User: The target is an ester cyclase from Micromonosporaceae: MPRMEFAAPVRVRSDTICGAKSFLRGARIMSVKDMEKLDDVGMKAWDDHDLEAWAAIFADKFEWRDDTQPDPLRTKDEAKKYMQAWMTAFPDMRVKTVNRVVTDDAVGAEIEFSGTNSGPMDMGGQRIPPTNKKVKAHATYFTKAKDGKIVEFHSHPNIAELMGQLGISGS
The starting design is a 67-residue minibinder: NKKEKKKKIKQLKKDIKNVKANLKKLRKALKRAKKQGNKERAARLEMLIKHSKIFLKYFKRKLKKVQ

A model of the two together, with the target as the first chain:
Amino acid sequence: MPRMEFAAPVRVRSDTICGAKSFLRGARIMSVKDMEKLDDVGMKAWDDHDLEAWAAIFADKFEWRDDTQPDPLRTKDEAKKYMQAWMTAFPDMRVKTVNRVVTDDAVGAEIEFSGTNSGPMDMGGQRIPPTNKKVKAHATYFTKAKDGKIVEFHSHPNIAELMGQLGISGS
Amino acid sequence: NKKEKKKKIKQLKKDIKNVKANLKKLRKALKRAKKQGNKERAARLEMLIKHSKIFLKYFKRKLKKVQ
């Protein structure tokens, strides 16, 4: 049983009558399981370095706020370029979920990303040459979905942790 | 060897120049964000400025070590 009641749908039928689908005509109603699947697709896309699979789970109109970007990302091309920048810096990057909380329209998650900085990084418009250091660092994010697609994504990579492991910060 | 050392020094000096230029752009953008009351953008720009100062120190340290 989900933690939240479904919103009053456009159809009278519910799980007590139909028992089959949470979809209703004219609107898509997500379940916790649907949100878990959406999040799984997104994190698998990062783990597989699959730009198109990542872009495909965003709505046509969305906002992605990331701590490393001064302005929100709003297009699928921008989302692919952001992901590509990470893949360029860490061609062997792996991503796994450490913890998450899921509702019928949102995810809050902690992930671990690991890899070797064998390519250049762009951070805040600054090119950083490859350090060839291995990292195992963390990020958090918040996802909001509507109609089975991401409409809001907030990401918080732990840049201090990353720069420490790269030997950029500290002495 | 001397050839690799000279190449590294030239690149590090270029990196320092680029970081200084980026800091100037970020400080200008921060001033505008504060004037516009855009607190969220201002906070992100302050973070980016903090990171760029770390990069500047990093490149300066590497240059000193190579010289």
């Amino acid at each position: 049983m989900p933690r939240m009641e479904f919103a009053a749908p456009v159809r009278v039928r519910s799980d007590t009558i139909c028992g089959a689908k949470s979809f209703l005509r004219g609107a898509r109603i997500m379940s916790v399981k649907d949100m878990e699947k959406l999040d799984d697709v997104g994190m698998k896309a990062w783990d597989d370095h699959d730009l198109e699979a990542w872009a495909a789970i965003f709505a046509d109109k969305f906002e992605w706020r990331d701590d490393t970007q001064p302005d929100p990302l709003r297009t699928k091309d921008e989302a692919k370029k952001y992901m590509q920048a990470w893949m360029t810096a860490f061609p062997d990057m792996r991503v796994k979920t450490v913890n998450r909380v899921v509702t019928d329209d949102a995810v809050g998650a902690e992930i671990e990303f690991s890899g070797t900085n064998s390519g250049p990084m762009d951070m805040g418009g600054q090119r950083i040459p490859p350090t060839n250091k291995k990292v195992k660092a963390h990020a958090t994010y918040f996802t909001k979905a509507k109609d089975g697609k991401i409409v809001e994504f907030h990401s918080h990579p732990n840049i201090a942790e990353l720069m420490g492991q790269l030997g950029i910060s500290g002495s | 060897n001397k050839k690799e050392k000279k190449k590294k020094i030239k690149q590090l000096k270029k990196d320092i120049k680029n970081v200084k230029a980026n800091l100037k752009k970020l400080r200008k953008a921060l001033k505008r964000a504060k004037k516009q009351g855009n607190k969220e953008r201002a906070a992100r720009l302050e973070m980016l400025i903090k990171h760029s100062k770390i990069f500047l120190k990093y490149f300066k340290r590497k240059l000193k070590k190579v010289q």
Where do they meet?

Advisor: The binder's second helix runs from the target's Arg65, Pro70 and Asp71 to a hydrophobic patch formed by Met123, Ile128, Ile159, Met163 and Ile168. Its first helix reaches the target loop around Gly124. All structures and binding effects here are computed, not measured.

User: Would one expect a variant with L26T, F55W and R61Y to bind less well than the start?

Advisor: Yes, far weaker binding is predicted, with no reliable pose. The binder's Phe55 sits among the target's Met123, Gln126, Ile128, Met163 and Ile168, while positions 26 and 61 contribute little contact. Tryptophan may crowd that patch, though no change is tested alone.

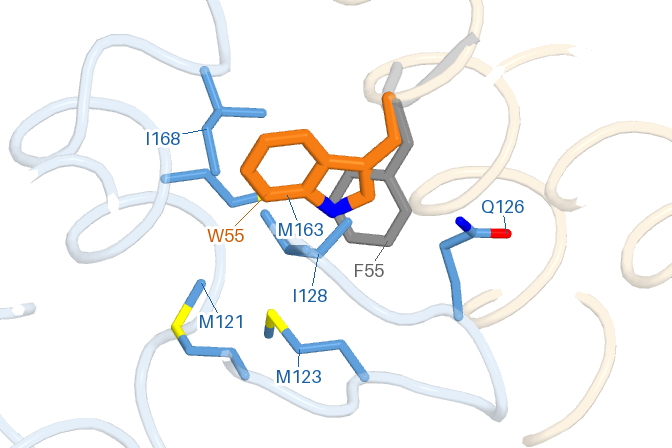
F55W overlaid on the earlier pose near the target's Met123, Ile128 and Ile168, with the old side chain gray, the new orange and target residues blue. Here and below, any dashes link polar atoms that lie close in one sampled model; only those that persist from model to model count as bonds in the text.

User: Say whether R41K, F55Y and R61Y hurt or help.

Advisor: They are predicted to hurt. Lys41 keeps the salt bridge to the target's Asp71, Tyr55 keeps phenylalanine's partners, and Tyr61 gains contact with the target's Ser171. Those contacts don't explain the decline, though a hydroxyl at 55 may be costly in oily surroundings.

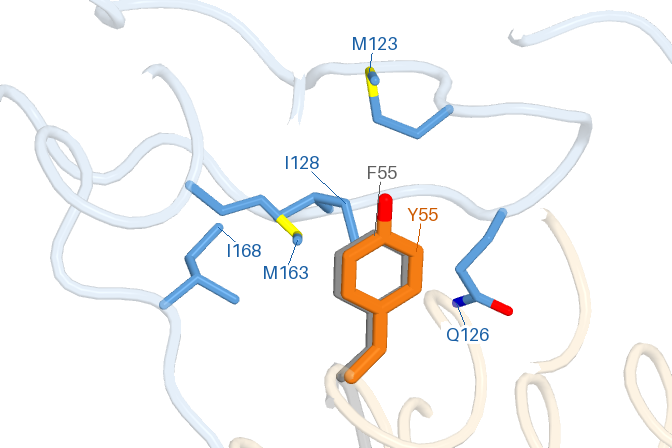
F55Y among the target's Met123, Ile128, Met163 and Ile168.

User: Assume V19S, L45V and L48N are introduced. Does predicted binding drop?

Advisor: No, it stays about level. Ser19 hydrogen-bonds to the target's Gln126 where valine packed, and the shorter Val45 only grazes Pro70. Asn48 trades leucine's contact with the target's Thr68 for a hydrogen bond to the Asp67 backbone. Polar gains may offset lost packing, and the start remains the current lead.

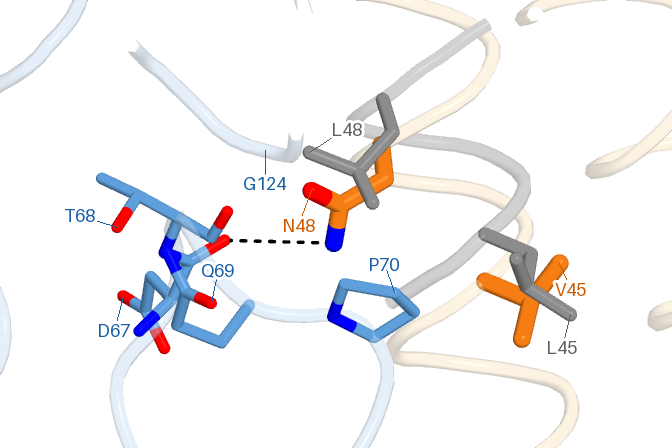
L48N and L45V beside the target's Asp67, Thr68 and Pro70.

User: Is weaker binding predicted with D15M and L48F?

Advisor: Yes, it is predicted to be much weaker. Met15, in the first helix, gains packing on the target's Pro129, but Phe48 exchanges Thr68 for Gly124, and the binder's Leu45 loses Pro70. The ring may be too bulky to sit well between these target loops.

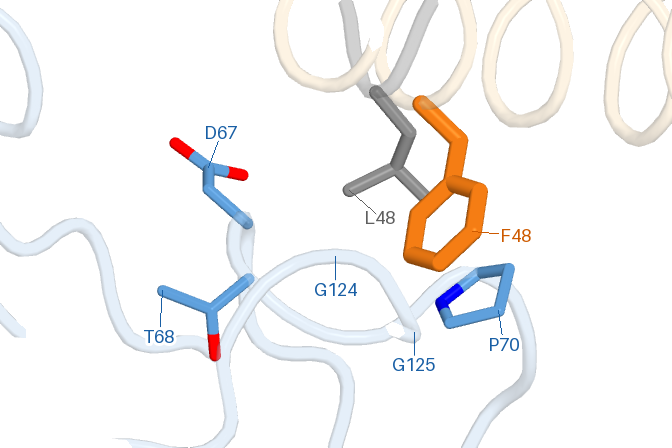
L48F near the target's Thr68, Pro70 and Gly124.

User: Do F55Y and Y58R help or hurt?

Advisor: They hurt badly in the prediction, leaving no dependable pose. The binder's Tyr58 rests on the target's Ile168, so the pair puts a charge and a hydroxyl against hydrophobic surface, a plausible cause.

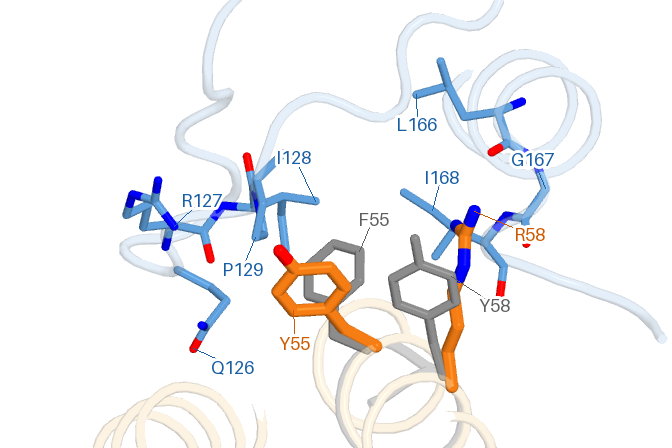
F55Y and Y58R overlaid on the earlier pose near the target's Ile128 and Ile168.

User: Suppose Q11V, R41L and F59T go in. Is binding predicted to fall?

Advisor: Yes, steeply, and the pose becomes uncertain. The binder's Gln11 has no stable partner, but leucine cannot form Arg41's salt bridge to the target's Asp71, and threonine offers less surface than Phe59 to the target's Ile128 and Pro129. Either loss could matter.

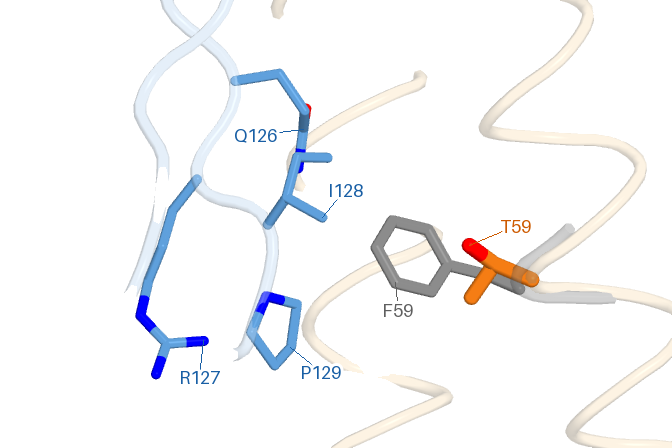
F59T overlaid on the earlier pose beside the target's Ile128 and Pro129.

User: Is Y58L with F59I expected to bind less well than the current lead?

Advisor: Yes, far less well by prediction, with no trustworthy pose. Both replacements are hydrophobic, so oiliness alone seems insufficient to replace the rings lying on the target's Ile168, Ile128 and Pro129.

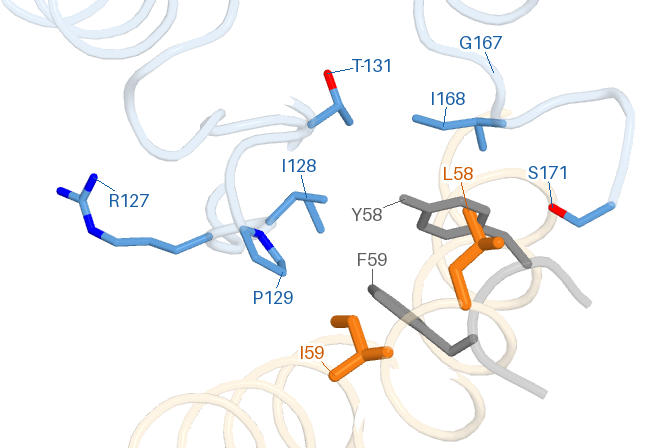
F59I and Y58L near the target's Ile128, Pro129 and Ile168.

User: Say whether Q11A, H51E and Y58V hurt or help.

Advisor: They are predicted to hurt greatly, and no clear pose emerges. The binder's His51 lies against the target's Ile159 and Met163, probably poor company for glutamate's charge. Valine also shortens the reach toward Ile168, so blame is hard to assign.

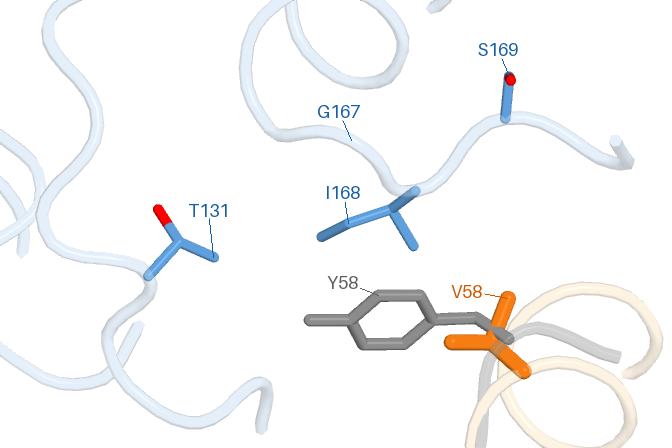
Y58V beside the target's Gly167 and Ile168.

User: Assume L48V and F59L. Does predicted binding drop?

Advisor: Yes, sharply, without a settled pose. The pair trims side chains at separate parts of the site, one facing the target's Thr68 and Pro70, the other Ile128 and Pro129. Loosening both may be too much.

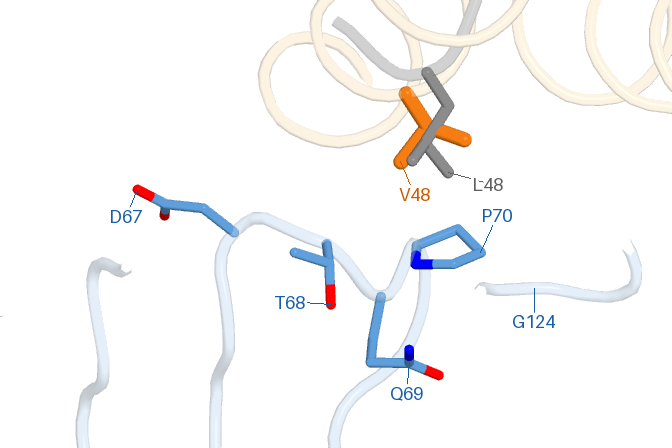
L48V near the target's Thr68 and Pro70.

User: Would one expect Q11G, N18K and R44Y to weaken binding?

Advisor: Yes, a large loss is expected, with no credible pose. Tyrosine removes the like-charge pairing of the binder's Arg44 with the target's Arg65, but may fit poorly against Pro70. Glycine could destabilize the first helix, while the binder's Asn18 only brushes Gln126. The cause is unresolved.

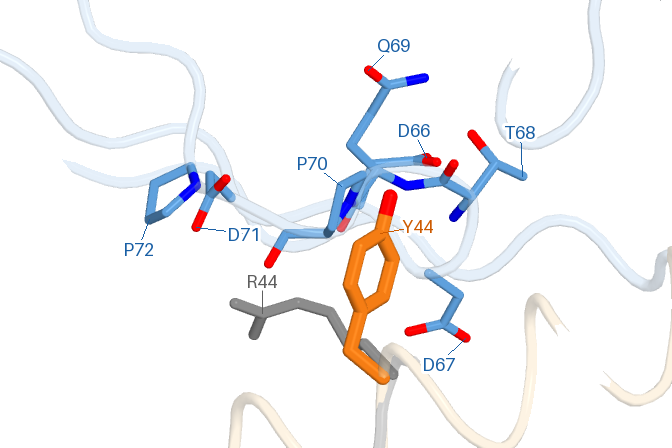
R44Y overlaid on the earlier pose near the target's Pro70 and Asp71.

User: Do L48I and S52N hurt or help?

Advisor: They are predicted to help greatly, and this variant becomes the current lead. Ile48 keeps the target's Thr68 and Pro70 and adds Gln69 and Gly124. Asn52 hydrogen-bonds to the Gly124 backbone, where serine had no lasting contact. The binder's Asn22 also gains Gly125, and its Phe59 gains Gln126. Glycine leaves backbone accessible, which may suit an amide partner, but the two changes share the credit.

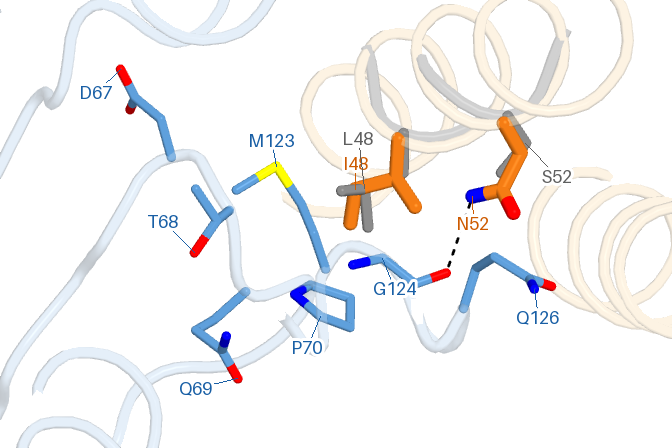
L48I and S52N near the target's Thr68, Pro70 and Gly124.

User: Add D15L, N18D and V19A to that. Is binding predicted to drop?

Advisor: No, it is predicted to rise, and all three carry into the current lead. Leu15 gives the target's Pro129 a nonpolar partner where aspartate hardly reached. Asp18 stays marginal, and Ala19 keeps a backbone hydrogen bond to the target's Gln126 while losing valine's packing. The binder's Asn52 shifts its backbone bond to Met123, its Arg61 shifts from Ile168 to Ser169, and its Lys57 meets Gly170. Leu15 is a plausible contributor, though not isolated.

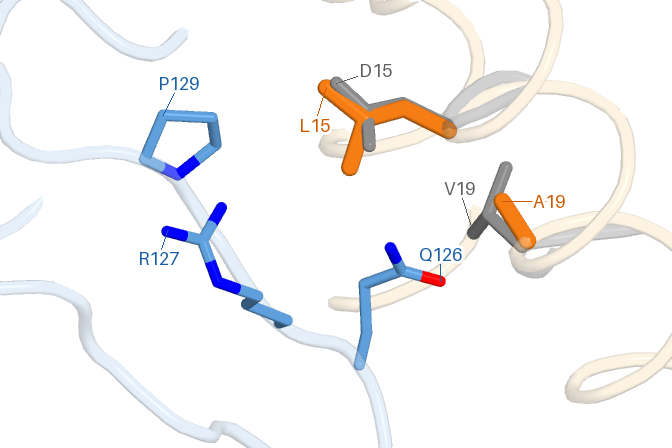
D15L and V19A beside the target's Gln126 and Pro129.

User: Would one expect R44Q with Y58M to bind less well than the current lead?

Advisor: Yes, far weaker binding is predicted, with no reliable pose. Glutamine removes the charge near the target's Arg65 but may lose packing on Pro70, and flexible methionine replaces the ring on Ile168. Any electrostatic relief appears outweighed.

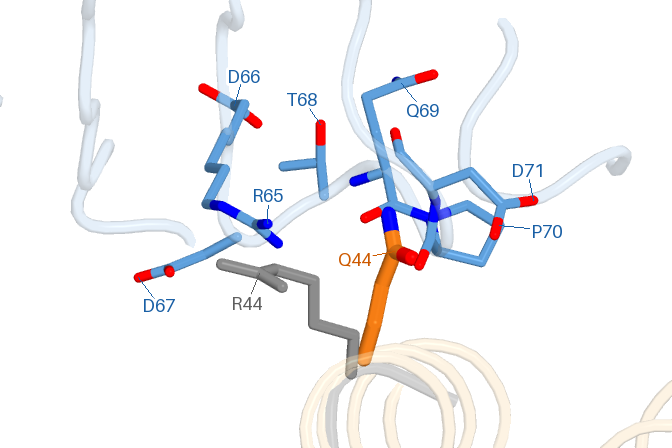
R44Q overlaid on the earlier pose near the target's Arg65 and Pro70.

User: Say whether A29Q and K57A hurt or help.

Advisor: Neither, by prediction, so the current lead stands. Position 29 has no steady partner either way, and Ala57 touches the target's Gly170 as lysine does, suggesting that the long, charged side chain is dispensable.

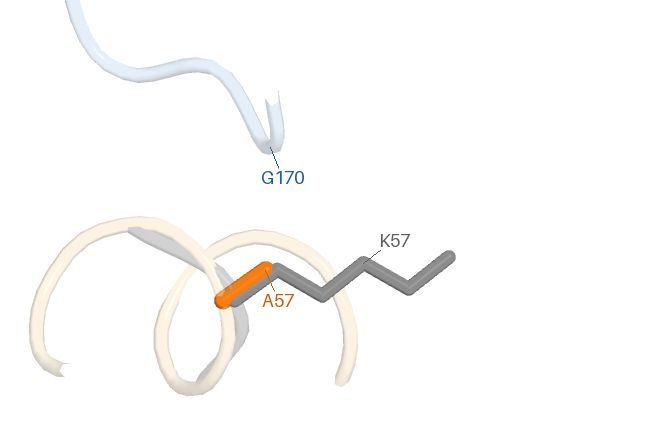
K57A beside the target's Gly170.

User: Assume L26F, F55M and F59D. Does predicted binding fall?

Advisor: Yes, heavily, and the pose is uncertain. Aspartate brings charge to where Phe59 covers the target's Ile128 and Pro129, a likely penalty. Methionine also replaces the ring at 55, and position 26 grows bulkier near the target's Gly124, so the effects cannot be separated.

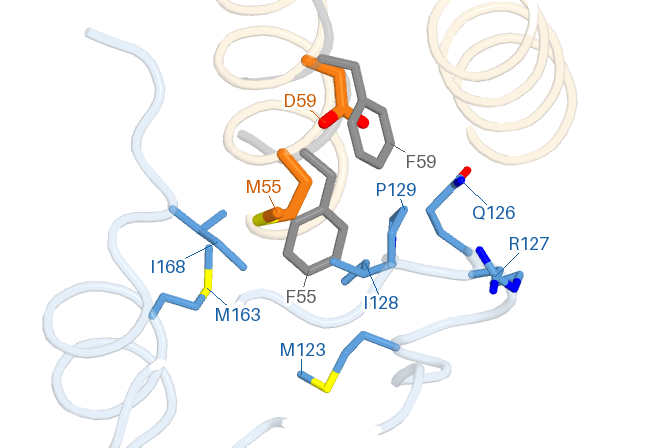
F55M and F59D overlaid on the earlier pose near the target's Met123, Ile128 and Pro129.

User: Would one expect F55V with Y58T to bind less well?

Advisor: No, comparable binding is expected, and the current lead stays. Val55 retains only the target's Ile128, but Thr58 keeps Ile168 and adds a hydrogen bond to the Ser169 backbone, perhaps compensating. Neither ring is therefore essential in this background, where Phe59 remains.

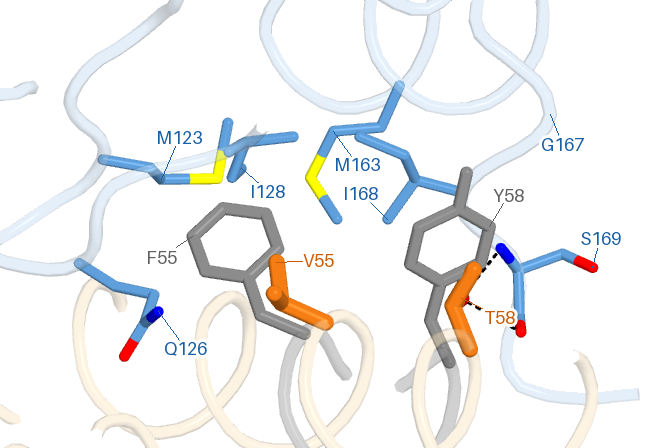
F55V and Y58T near the target's Ile128, Ile168 and Ser169.

User: Do F55K and F59Y help or hurt?

Advisor: They are predicted to hurt severely. Lys55 hydrogen-bonds to the target's Gln126 and Met123 backbone but loses Ile128 and Met163, while Tyr59 only skims Ile128 and Pro129. The binder's Ala19 and Asn52 lose their hydrogen bonds too. The new polar contacts apparently cannot pay for charge in the patch and looser packing.

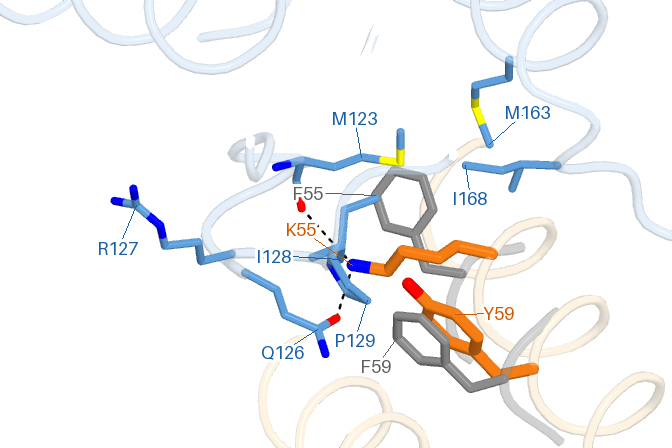
F55K and F59Y near the target's Met123, Gln126, Ile128 and Pro129.

User: Suppose L15R and L26N are introduced. Is binding predicted to drop?

Advisor: Yes, by a lot. Arg15 still lies on the target's Pro129 and adds hydrogen bonds to Gln126 and Arg127, while position 26 stays peripheral and nearby backbone bonds reshuffle. The contacts don't explain such a loss; Asn26 may weaken the binder's own helical packing.

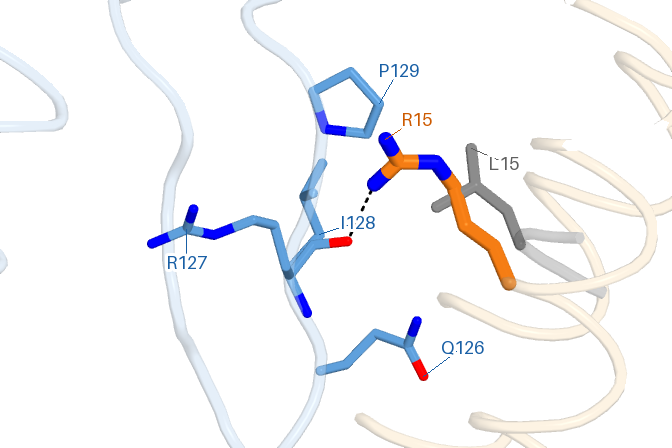
L15R beside the target's Gln126, Arg127 and Pro129.

User: Is weaker binding expected from N52D, Y58W and F59Y?

Advisor: Yes, it is predicted to be far weaker. Asp52 trades the target's Met123 backbone for Gly124 and Gln126. Trp58 adds the target's Thr131 and a bond to the Gly167 backbone, but Tyr59 again makes only glancing contact, and the binder's Ala19 and Phe55 lose their bond and packing, respectively, with Gln126. A looser hold on that stretch may outweigh the gains.

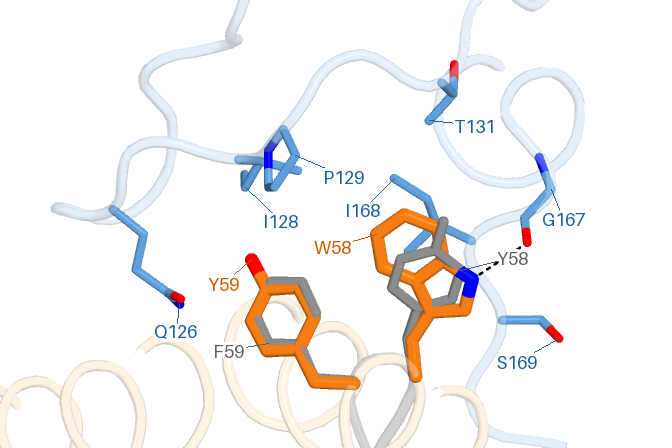
Y58W and F59Y near the target's Ile128, Pro129, Thr131 and Ile168.

User: Which design comes out best?

Advisor: The one carrying D15L, N18D, V19A, L48I and S52N, with a confidently modelled interface and far better predicted binding than the start: NKKEKKKKIKQLKKLIKDAKANLKKLRKALKRAKKQGNKERAARLEMIIKHNKIFLKYFKRKLKKVQ

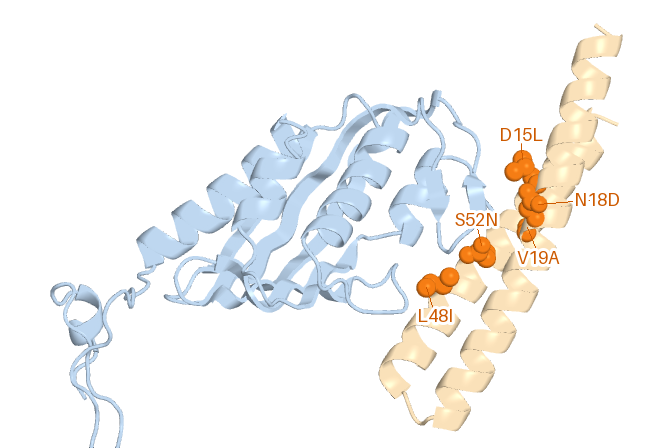
The final complex, with the target pale blue, the binder pale orange and side chains differing from the start as orange spheres.

User: What does this target want from a binder?

Advisor: The predictions favor a helix that covers the hydrophobic patch and engages the loops beside it. Isoleucine at binder position 48, spanning the target's Pro70 and Gly124, and asparagine at 52, bonding to loop backbone, give the largest gain as a pair. Leucine at 15 suits the target's Pro129, and Arg41 and Glu40 supply salt bridges to the target's Asp71 and Arg65.

On the patch, the favored design keeps His51, Ile54, Phe55, Tyr58 and Phe59. Every variant replacing Phe59 fares far worse, although always alongside other changes, whereas valine at 55 with threonine at 58 is tolerated, as is alanine at 57. The predictions argue against charges at 51, 55, 58 or 59, enlarging the rings there, or placing phenylalanine at 48. Extra hydrogen bonds alone do not ensure better predicted binding.